Mutating an antibody Fv against a bacterial CoA-binding domain-containing protein

The target was a bacterial CoA-binding domain-containing protein: MTSKKLIEEFLSEKNIAVVGVSGNRKKFGYVIYKELKSKGYNVYPVNPNATNVDGEKCYPSLLALSGKVETAILVITPFAAREVVKDAYIAGIKKIWMQQGSESEEAISYCKEVGIDVIHNECVLMFAEPAAFFHRAHRWVWGVVGKLPQ

The starting Fv, its heavy (HC) and light (LC) chains each numbered sequentially, was: VH: EVQLVQSGAEVKKPGESLKISCKGSGYSSTSFFIGWVRQMPGKGLEWMGDIDFNISDTTYSEKFKVQVTISADKSISTAYLQWSSLKASDTAMYYCARDELPSQGDRTAIMIYWGQGTLVTVSS VL: DIVMTQTPLSLSVTPGQPASISCRSSQSLLDDDGDNELHWYLQKPGQSPQLLIYKAKNRYSGVPDRFSGSGSGTDFTLKISRVEAEDVGVYYCSQNIQDPETFGQGTKVEIK

Folding the sequences together gives this model.
């Protein structure tokens, strides 16, 4: 499976967890959360140090989201990613996007071992589009003419 | 490299409207903030507000919330600061500033790239 | 609002001598990731502000190593180990841990 196909499959899921959502709106975890919500995704924010974000429930770990999501974006330190991927496996997460700067070789190896698909070394906001049929068709045309990274 | 070019100096009278611009260029991310900072003559720096350029979400300092409007036009990579009715006390230098694309997971949006400033003078 | 208080407000330095600027915040700038969201800017005469130090201690690209930042929580320091003529200007600390972002009053550094 090409990384382009995996990216498309990841972003086709409306229910997405974002791990590392800060209460500080200037932190990238919050930015990803906010922008994905504005594009029509149902985003579950995860942060062990917060109970809410913008008045909505914030979850302490991926374990609290078992059965609610199958995809997660990690916006955390590489050291934290080592433990979070273990929670992801237990919670039934199938695909993980390790946002740039969150990558851990140990965590990536774990995901491969347990069968979790991993996207890394890419920024999710460069690929996310509103969840509308017309927009998905438009992205396909750009991919064909080489406008999107492979 | 990122560059911010602001519109030229303005001389206005109280009660007039004004819209100043901040045009970005260079290769940049799809997600960043443009902030506006006021510097009154002989004074320090004051953050007025910012805009998330990708989704046009604005945040204002309470001091400026009803005084100005911040907006953006993504098609021309331009942010705006606008007054409907200027006052003499609006005489100041106005800077726009933006962050840089995060390359690591713990990035904070920090004002790194600054425009050259727009001097606004409001006098009778 | 978080009040940022700089001391001194003015500093006259013999070239080659050290300089030290203090910034105190009315609230902790330590975020839930363990980062101090305190940044230092220099505004040289007639110029726009430029970033010197971010997150209390990290020199921005191209900033000479004679500049260093330290501190945590509410008390922060910018040091210039050997002041040069090009270091003249007004230094500001700032925070972006919460809205509104705020700046210190500025410290004017001059050469005597």
């Amino acid at each position: 499976m090409t990384s382009k196909k995996l990216i498309e499959e990841f972003l086709s899921e409306k229910n997405i967890a974002v791990v590392g959502v800060s209460g500080n709106r200037k932190k990238f975890g919050y930015v990803i959360y906010k922008e994905l919500k504005s594009k029509g995704y149902n985003v579950y924010p995860v942060n062990p140090n917060a109970t809410n974000v913008d008045g909505e429930k914030c979850y302490p770990s991926l374990l609290a989201l078992s059965g609610k999501v199958e995809t997660a974006i990690l916006v955390i330190t590489p050291f934290a990613a080592r433990e979070v991927v273990k929670d992801a496996y237990i919670a039934g997460i199938k695909k993980i996007w390790m946002q740039q700067g969150s990558e851990s070789e140990e965590a990536i190896s774990y995901c491969k071992e347990v069968g979790i698909d991993v996207i890394h070394n890419e920024c999710v906001l460069m690929f996310a589009e509103p969840a509308a049929f017309f927009h998905r068709a438009h992205r396909w045309v750009w991919g064909v003419v080489g406008k999107l990274p492979q | 490299e990122v560059q911010l070019v602001q519109s030229g100096a303005e001389v206005k009278k109280p009660g007039e409207s004004l819209k100043i611009s901040c045009k970005g260029s260079g290769y940049s991310s799809t997600s960043f903030f443009i902030g506006w900072v006021r510097q009154m003559p002989g004074k320090g720096l004051e953050w007025m507000g910012d805009i998330d350029f990708n989704i046009s979400d604005t945040t204002y300092s309470e001091k400026f919330k009803v005084q100005v409007t911040i907006s953006a036009d993504k098609s021309i990579s331009t942010a705006y600061l606008q007054w409907s009715s200027l006052k003499a006390s609006d005489t100041a230098m106005y800077y726009c500033a933006r962050d840089e694309l995060p390359s690591q997971g713990d990035r904070t949006a920090i004002m790194i790239y600054w425009g050259q400033g727009t001097l606004v003078t409001v006098s009778s | 609002d978080i009040v940022m208080t700089q001391t001194p407000l003015s500093l006259s330095v013999t070239p080659g001598q050290p300089a030290s600027i203090s910034c105190r915040s009315s609230q902790s700038l330590l975020d839930d990731d363990g980062d101090n969201e305190l940044h230092w800017y220099l505004q040289k005469p007639g110029q726009s502000p430029q970033l010197l130090i971010y997150k209390a201690k990290n020199r921005y690209s191209g900033v000479p190593d004679r500049f260093s930042g330290s501190g945590s929580g509410t008390d922060f320091t910018l040091k210039i180990s050997r002041v040069e003529a090009e270091d003249v200007g007004v230094y500001y600390c700032s925070q972006n841990i919460q809205d509104p972002e705020t700046f210190g009053q500025g410290t004017k550094v001059e050469i005597k």

All structures and outcomes were computed rather than measured, with each mutation judged by its effect on a predicted interface.

Trial 1. HC S103→G left predicted binding essentially unchanged. This CDR-H3 serine only grazed target Q100, as did the glycine, so its hydroxyl group probably contributed little. The starting design remained the incumbent, the best design so far.

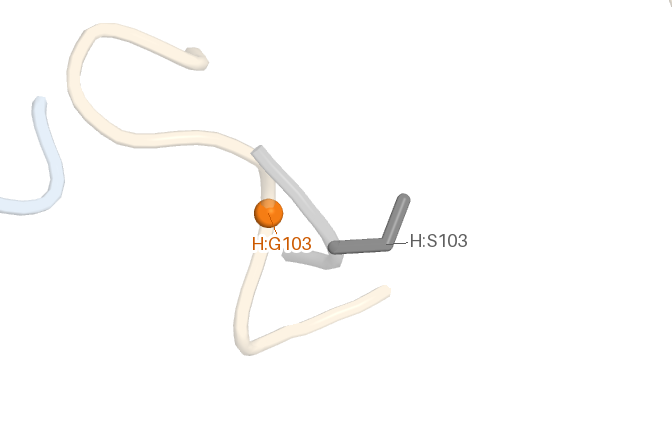
HC S103→G, with the old side chain in gray and the new in orange; target residues, blue elsewhere, are too distant to be drawn. These views use one predicted model apiece and draw its polar contacts as dashes; some don't hold up in repeat predictions, and the text doesn't count them.

Trial 2. HC N54→K, HC I55→L and HC D106→Y were together predicted to be harmless, but did not displace the incumbent. In CDR-H2, the lysine gave up a hydrogen bond to target E35 and brought its charge near target K39, while the leucine lay against target K34 as well as E35. The CDR-H3 tyrosine only brushed target F28. Small gains and losses may have cancelled.

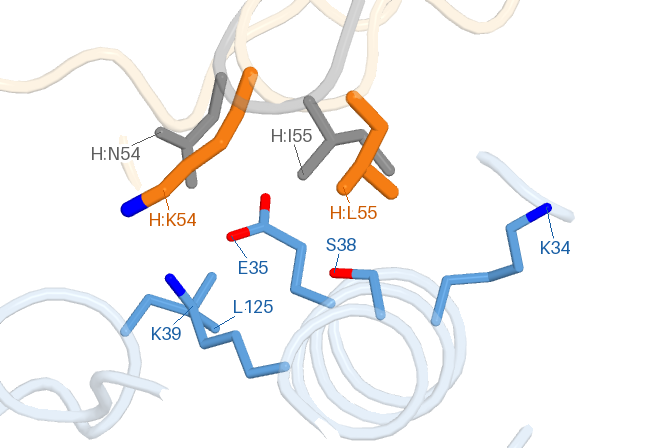
HC I55→L and HC N54→K, with target K34, E35, S38, K39 and L125.

Trial 3. HC D50→W with LC N96→Q sharply reduced predicted binding, and neither was kept. The CDR-H2 aspartate had formed salt bridges with target R25 and K26, whereas tryptophan rested against them without balancing their charge. The CDR-L3 glutamine retained a backbone hydrogen bond to target N24 and also pressed against K26. Lost charge pairing or crowding around that lysine could explain the drop, but neither mutation was tested alone.

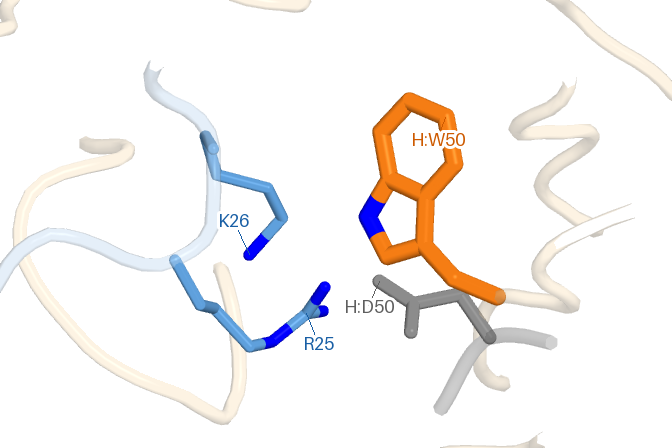
HC D50→W, with target R25 and K26.

Trial 4. HC Q104→T performed about as well as the incumbent in silico and was not adopted. The CDR-H3 glutamine had rested on target G101, while the shorter threonine only skimmed Q100 and G101. Elsewhere, HC T30 gained contact with target M126.

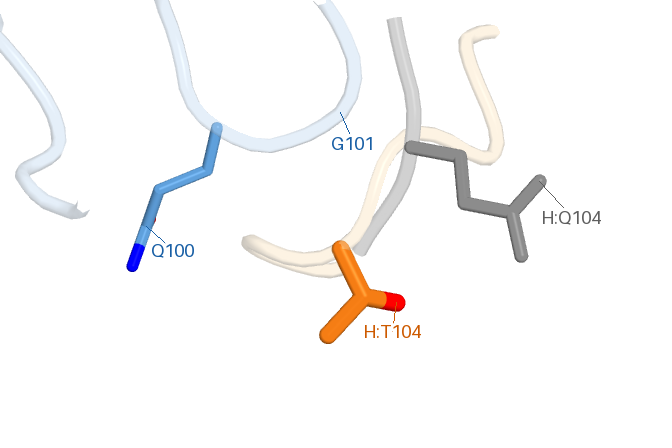
HC Q104→T, with target Q100 and G101.

Trial 5. HC Q104→L left computed binding level, and the incumbent stood. Leucine lost the contact with target G101 and found no lasting replacement. Together with the threonine result, this suggested that the interface depended little on this side chain.

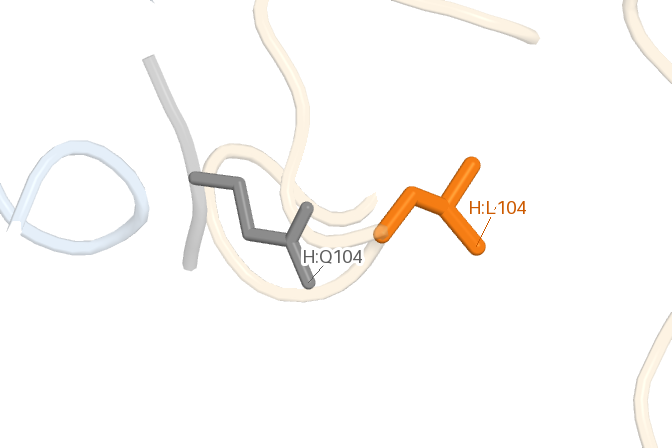
HC Q104→L, with the old binder overlaid on the new pose and no target residue near enough to draw.

Trial 6. HC I55→N, LC D32→I and LC E37→D had no clear effect on predicted binding and were set aside. The asparagine lost contact with target E35. In CDR-L1, the isoleucine settled against target G20, V21, S22, N47 and N49, a region the aspartate had hardly reached, and LC D37 preserved a salt bridge to target K27. The binder shifted, gaining a salt bridge from HC D99 to target K26 but loosening its hold on target V31 and E35, an apparently even trade.

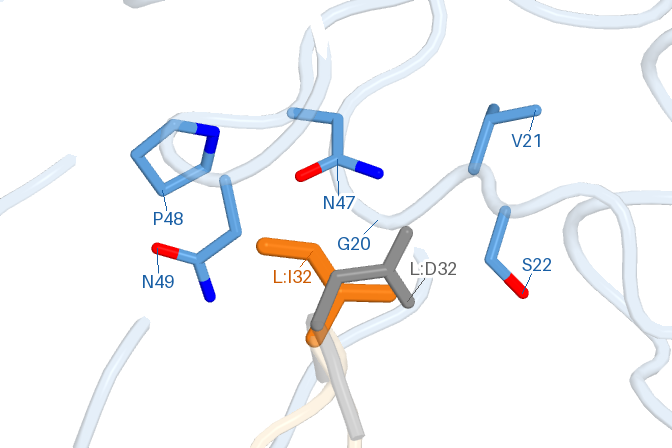
LC D32→I, with the old binder overlaid on the new pose beside target G20, V21, S22, N47, P48 and N49.

Trial 7. HC S31→T, HC D57→G and HC G105→L were predicted to be neutral as a set, so the incumbent stayed. The CDR-H1 threonine exchanged a hydrogen bond to target E35 for packing against L125, the glycine removed a salt bridge to target K34, and the leucine found no stable partner. The lost polar contacts seemed dispensable here, as can happen when water competes for the same groups.

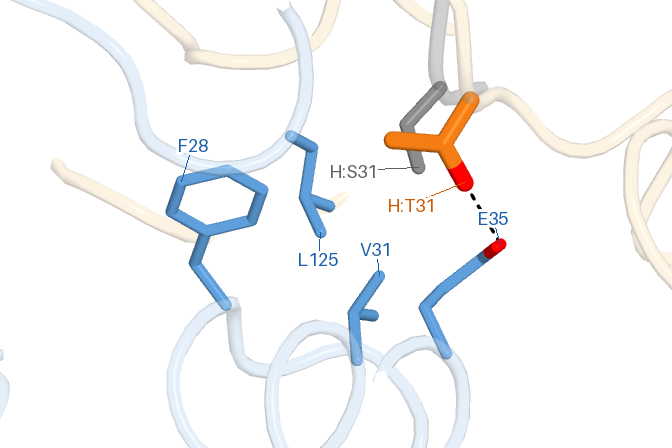
HC S31→T, with target F28, V31, E35 and L125.

Trial 8. HC D50→L with LC E37→L improved predicted binding, and this variant became the incumbent. HC L50 lay against target R25 and K26 instead of forming salt bridges, while HC D99 took up pairing with K26. LC L37 gave up a salt bridge to target K27, as did LC D35. Elsewhere, HC I55 reached target K34 and LC D33 reached target T77. Clustered acids repel one another and are costly to strip of water, so thinning them may have helped, although neither leucine could be credited separately.

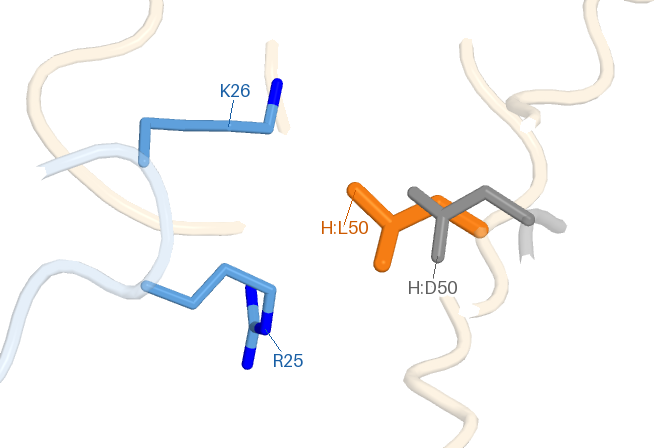
HC D50→L, with target R25 and K26.

Trial 9. HC L50→D, HC I55→W and LC N96→Y underperformed the incumbent in silico and were dropped. The aspartate recovered its salt bridges to target R25 and K26, the tryptophan kept target K34 and S38 but lost E35, and the tyrosine added a hydrogen bond to R25. However, LC E101 lost its salt bridge to target K26, and HC F33 came away from target V31. The bulky rings may have disturbed their neighbours, though the restored acid could also have contributed.

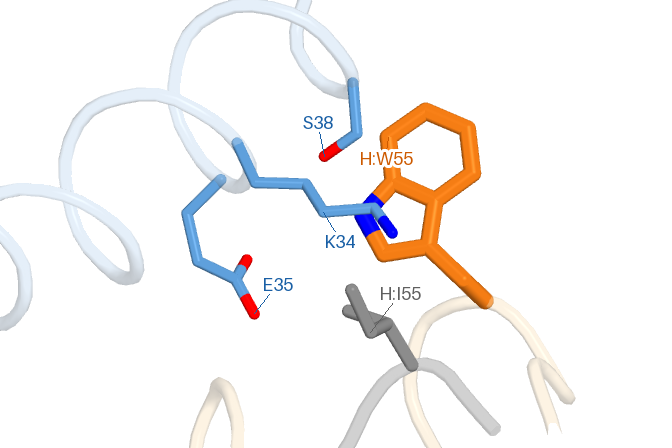
HC I55→W, with target K34, E35 and S38.

Trial 10. HC L101→W with LC I97→L made computed binding go down, leaving the incumbent in place. The CDR-H3 tryptophan kept the contact with target F28 and extended to V31, while the CDR-L3 leucine preserved a backbone hydrogen bond to target N24. These contacts did not explain the decline.

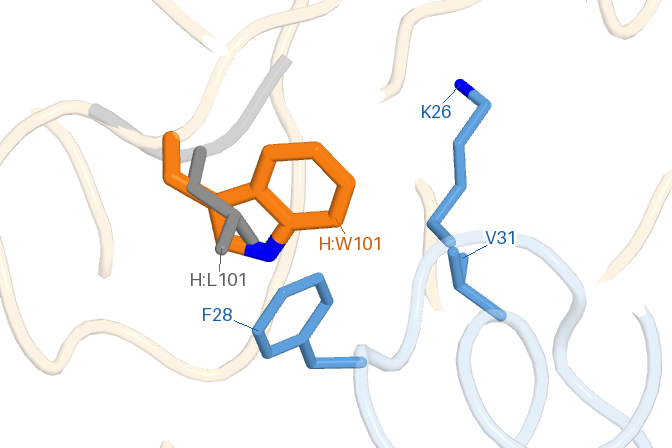
HC L101→W, with the old binder overlaid on the new pose beside target K26, F28 and V31.

Trial 11. HC A109→F was predicted to stabilize the complex and was carried into the incumbent. The CDR-H3 alanine had offered only a main-chain hydrogen bond to the backbone of target K26. Phenylalanine kept that bond and laid its ring against target K26, F28 and V31, although HC T108 lost contact with K26. This mutation came alone, so the gain was its own, probably from covering the nonpolar patch formed by F28, V31 and the hydrocarbon part of the lysine.

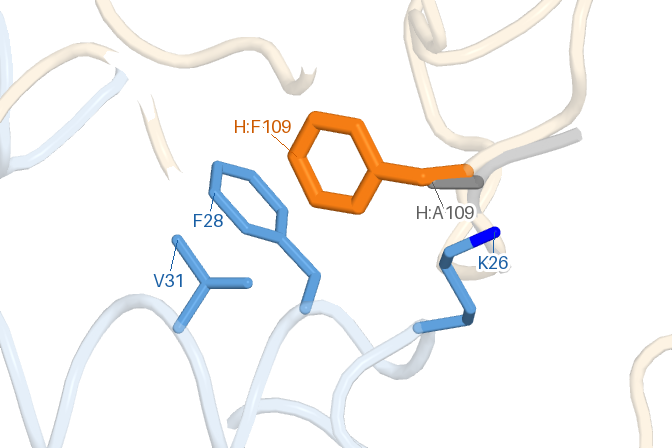
HC A109→F, with target K26, F28 and V31.

Trial 12. HC F33→V with HC F109→Y was predicted to be harmful and was not retained. Tyrosine reproduced the contacts of HC F109, but the small CDR-H1 valine no longer reached target R25, K26 or V31. Loss of the HC F33 ring was the likelier cause, though a penalty for placing a hydroxyl near nonpolar surface could not be excluded.

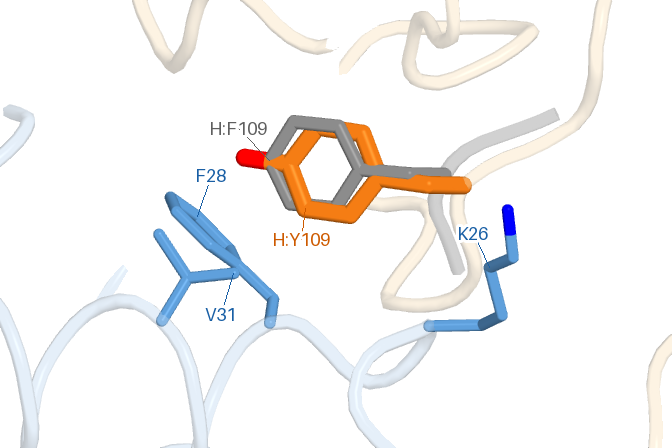
HC F109→Y, with target K26, F28 and V31.

Trial 13. HC L50→Y left predicted binding about the same, and the incumbent kept its leucine. Both side chains rested against target R25 and K26. The position could therefore accept an uncharged ring in this background, suggesting that the loss in trial 3 owed more to tryptophan's greater size or to LC N96→Q than to removing the acid.

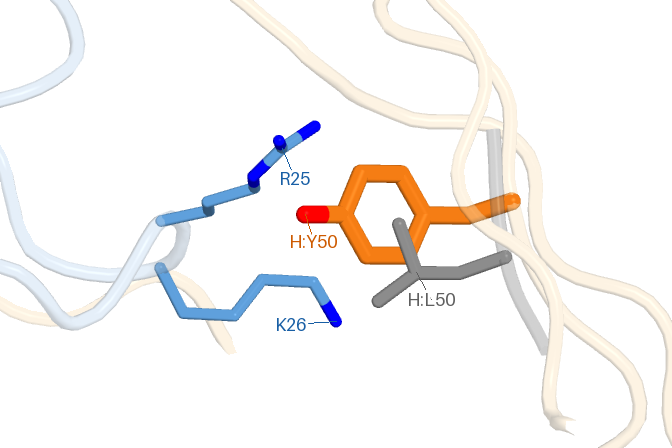
HC L50→Y, with target R25 and K26.

Trial 14. HC N54→R with HC T108→D was predicted to destabilize the complex severely, and both were discarded. Each turned a hydrogen bond into a salt bridge, the arginine with target E35 and the aspartate with target K27. Yet the arginine also approached the positive target K39, and the binder moved, separating HC S31 from E35 and HC L50 from target R25. Lysine had been tolerated near K39 in trial 2, so repulsion alone seemed insufficient. The new pairs may have formed at the expense of the overall fit.

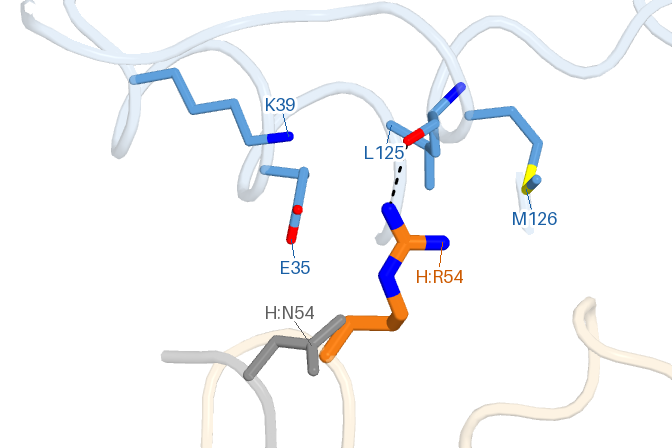
HC N54→R, with target E35, K39, L125 and M126.

Trial 15. HC L50→D, HC D52→L and HC Q104→P outperformed the incumbent in silico, and all were carried forward. In CDR-H2, HC D52 had sat near the similarly charged target E35, whereas leucine made nonpolar contact with target V31. HC D50 regained its salt bridges to target R25 and K26, the proline only grazed target Q100, and HC N54 let go of E35. Replacing repulsion with packing at HC position 52 was a plausible source of the gain, but it was not isolated.

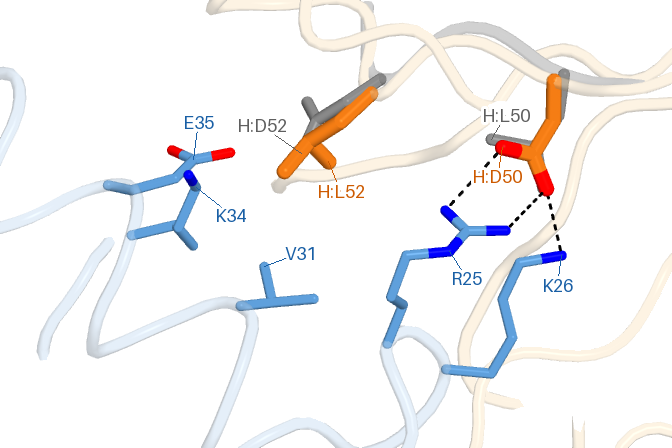
HC L50→D and HC D52→L, with target R25, K26, V31, K34 and E35.

Trial 16. HC L52→N, HC R107→G and LC I97→F sent computed binding down steeply, and the incumbent held. The CDR-H3 arginine had lain across target V75, I76 and T77 and hydrogen bonded to the backbones of I76 and G101. Glycine kept only the main-chain bond to target F28. The asparagine traded packing on target V31 for a hydrogen bond to E35, and the phenylalanine retained the backbone bond to target N24. Removing the arginine side chain probably cost the most, though the other mutations may have shared in the loss.

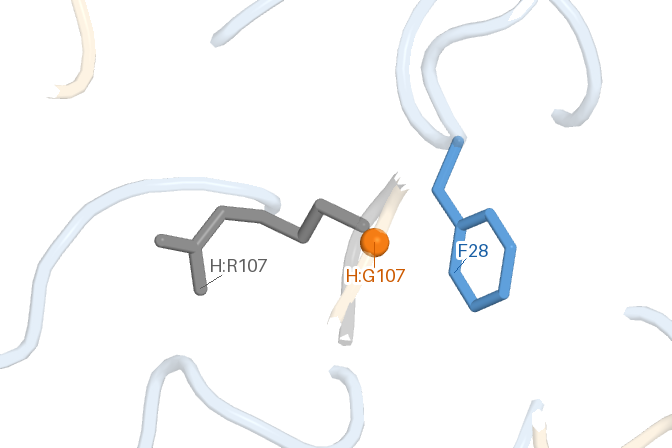
HC R107→G, with the old binder overlaid on the new pose beside target F28.

The best design overall came from trial 15, and its predicted binding was greatly improved over the start, with a confidently modelled interface. It carried HC D52→L, HC Q104→P, HC A109→F and LC E37→L, with HC position 50 back at aspartate.

Its sequence was: VH: EVQLVQSGAEVKKPGESLKISCKGSGYSSTSFFIGWVRQMPGKGLEWMGDILFNISDTTYSEKFKVQVTISADKSISTAYLQWSSLKASDTAMYYCARDELPSPGDRTFIMIYWGQGTLVTVSS VL: DIVMTQTPLSLSVTPGQPASISCRSSQSLLDDDGDNLLHWYLQKPGQSPQLLIYKAKNRYSGVPDRFSGSGSGTDFTLKISRVEAEDVGVYYCSQNIQDPETFGQGTKVEIK

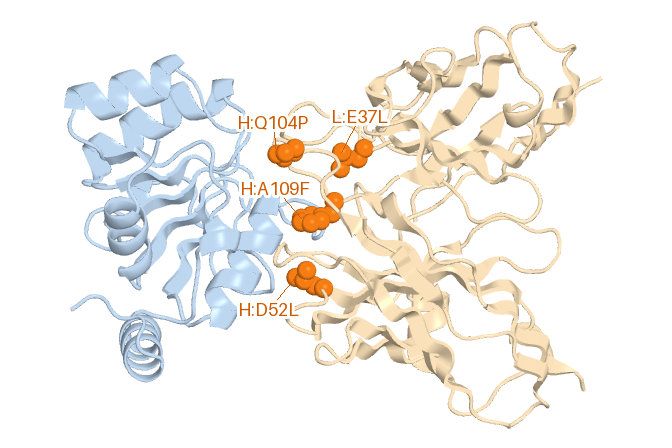
The final complex, with the target in pale blue, the binder in pale orange and side chains that differ from the start as orange spheres.

The predictions favored a binder that met the target's basic loop with acids: HC D50 and LC D99 for target R25, HC D50, HC D99 and LC E101 for K26, and LC D31 and LC D33 for K27. Not every possible salt bridge was needed, since leucine served at LC position 37, and HC position 50 also accepted leucine or tyrosine. Over target F28 and V31, they favored nonpolar side chains, most clearly HC F109, supported by HC F33, HC L52 and HC L101. Main-chain hydrogen bonds from HC R107 and HC F109 tied CDR-H3 to the target, and the long arginine reached the loop at target V75 to T77. HC positions 103 and 104 tolerated the changes tried.

On the less certain evidence of combined mutations, the predictions favored keeping an acid out of HC position 52, near target E35, and not shrinking HC F33 or HC R107. They also argued against tryptophan at HC positions 50, 55 and 101, larger residues at LC position 96, and pairing HC R54 with HC D108, despite the salt bridges those residues formed.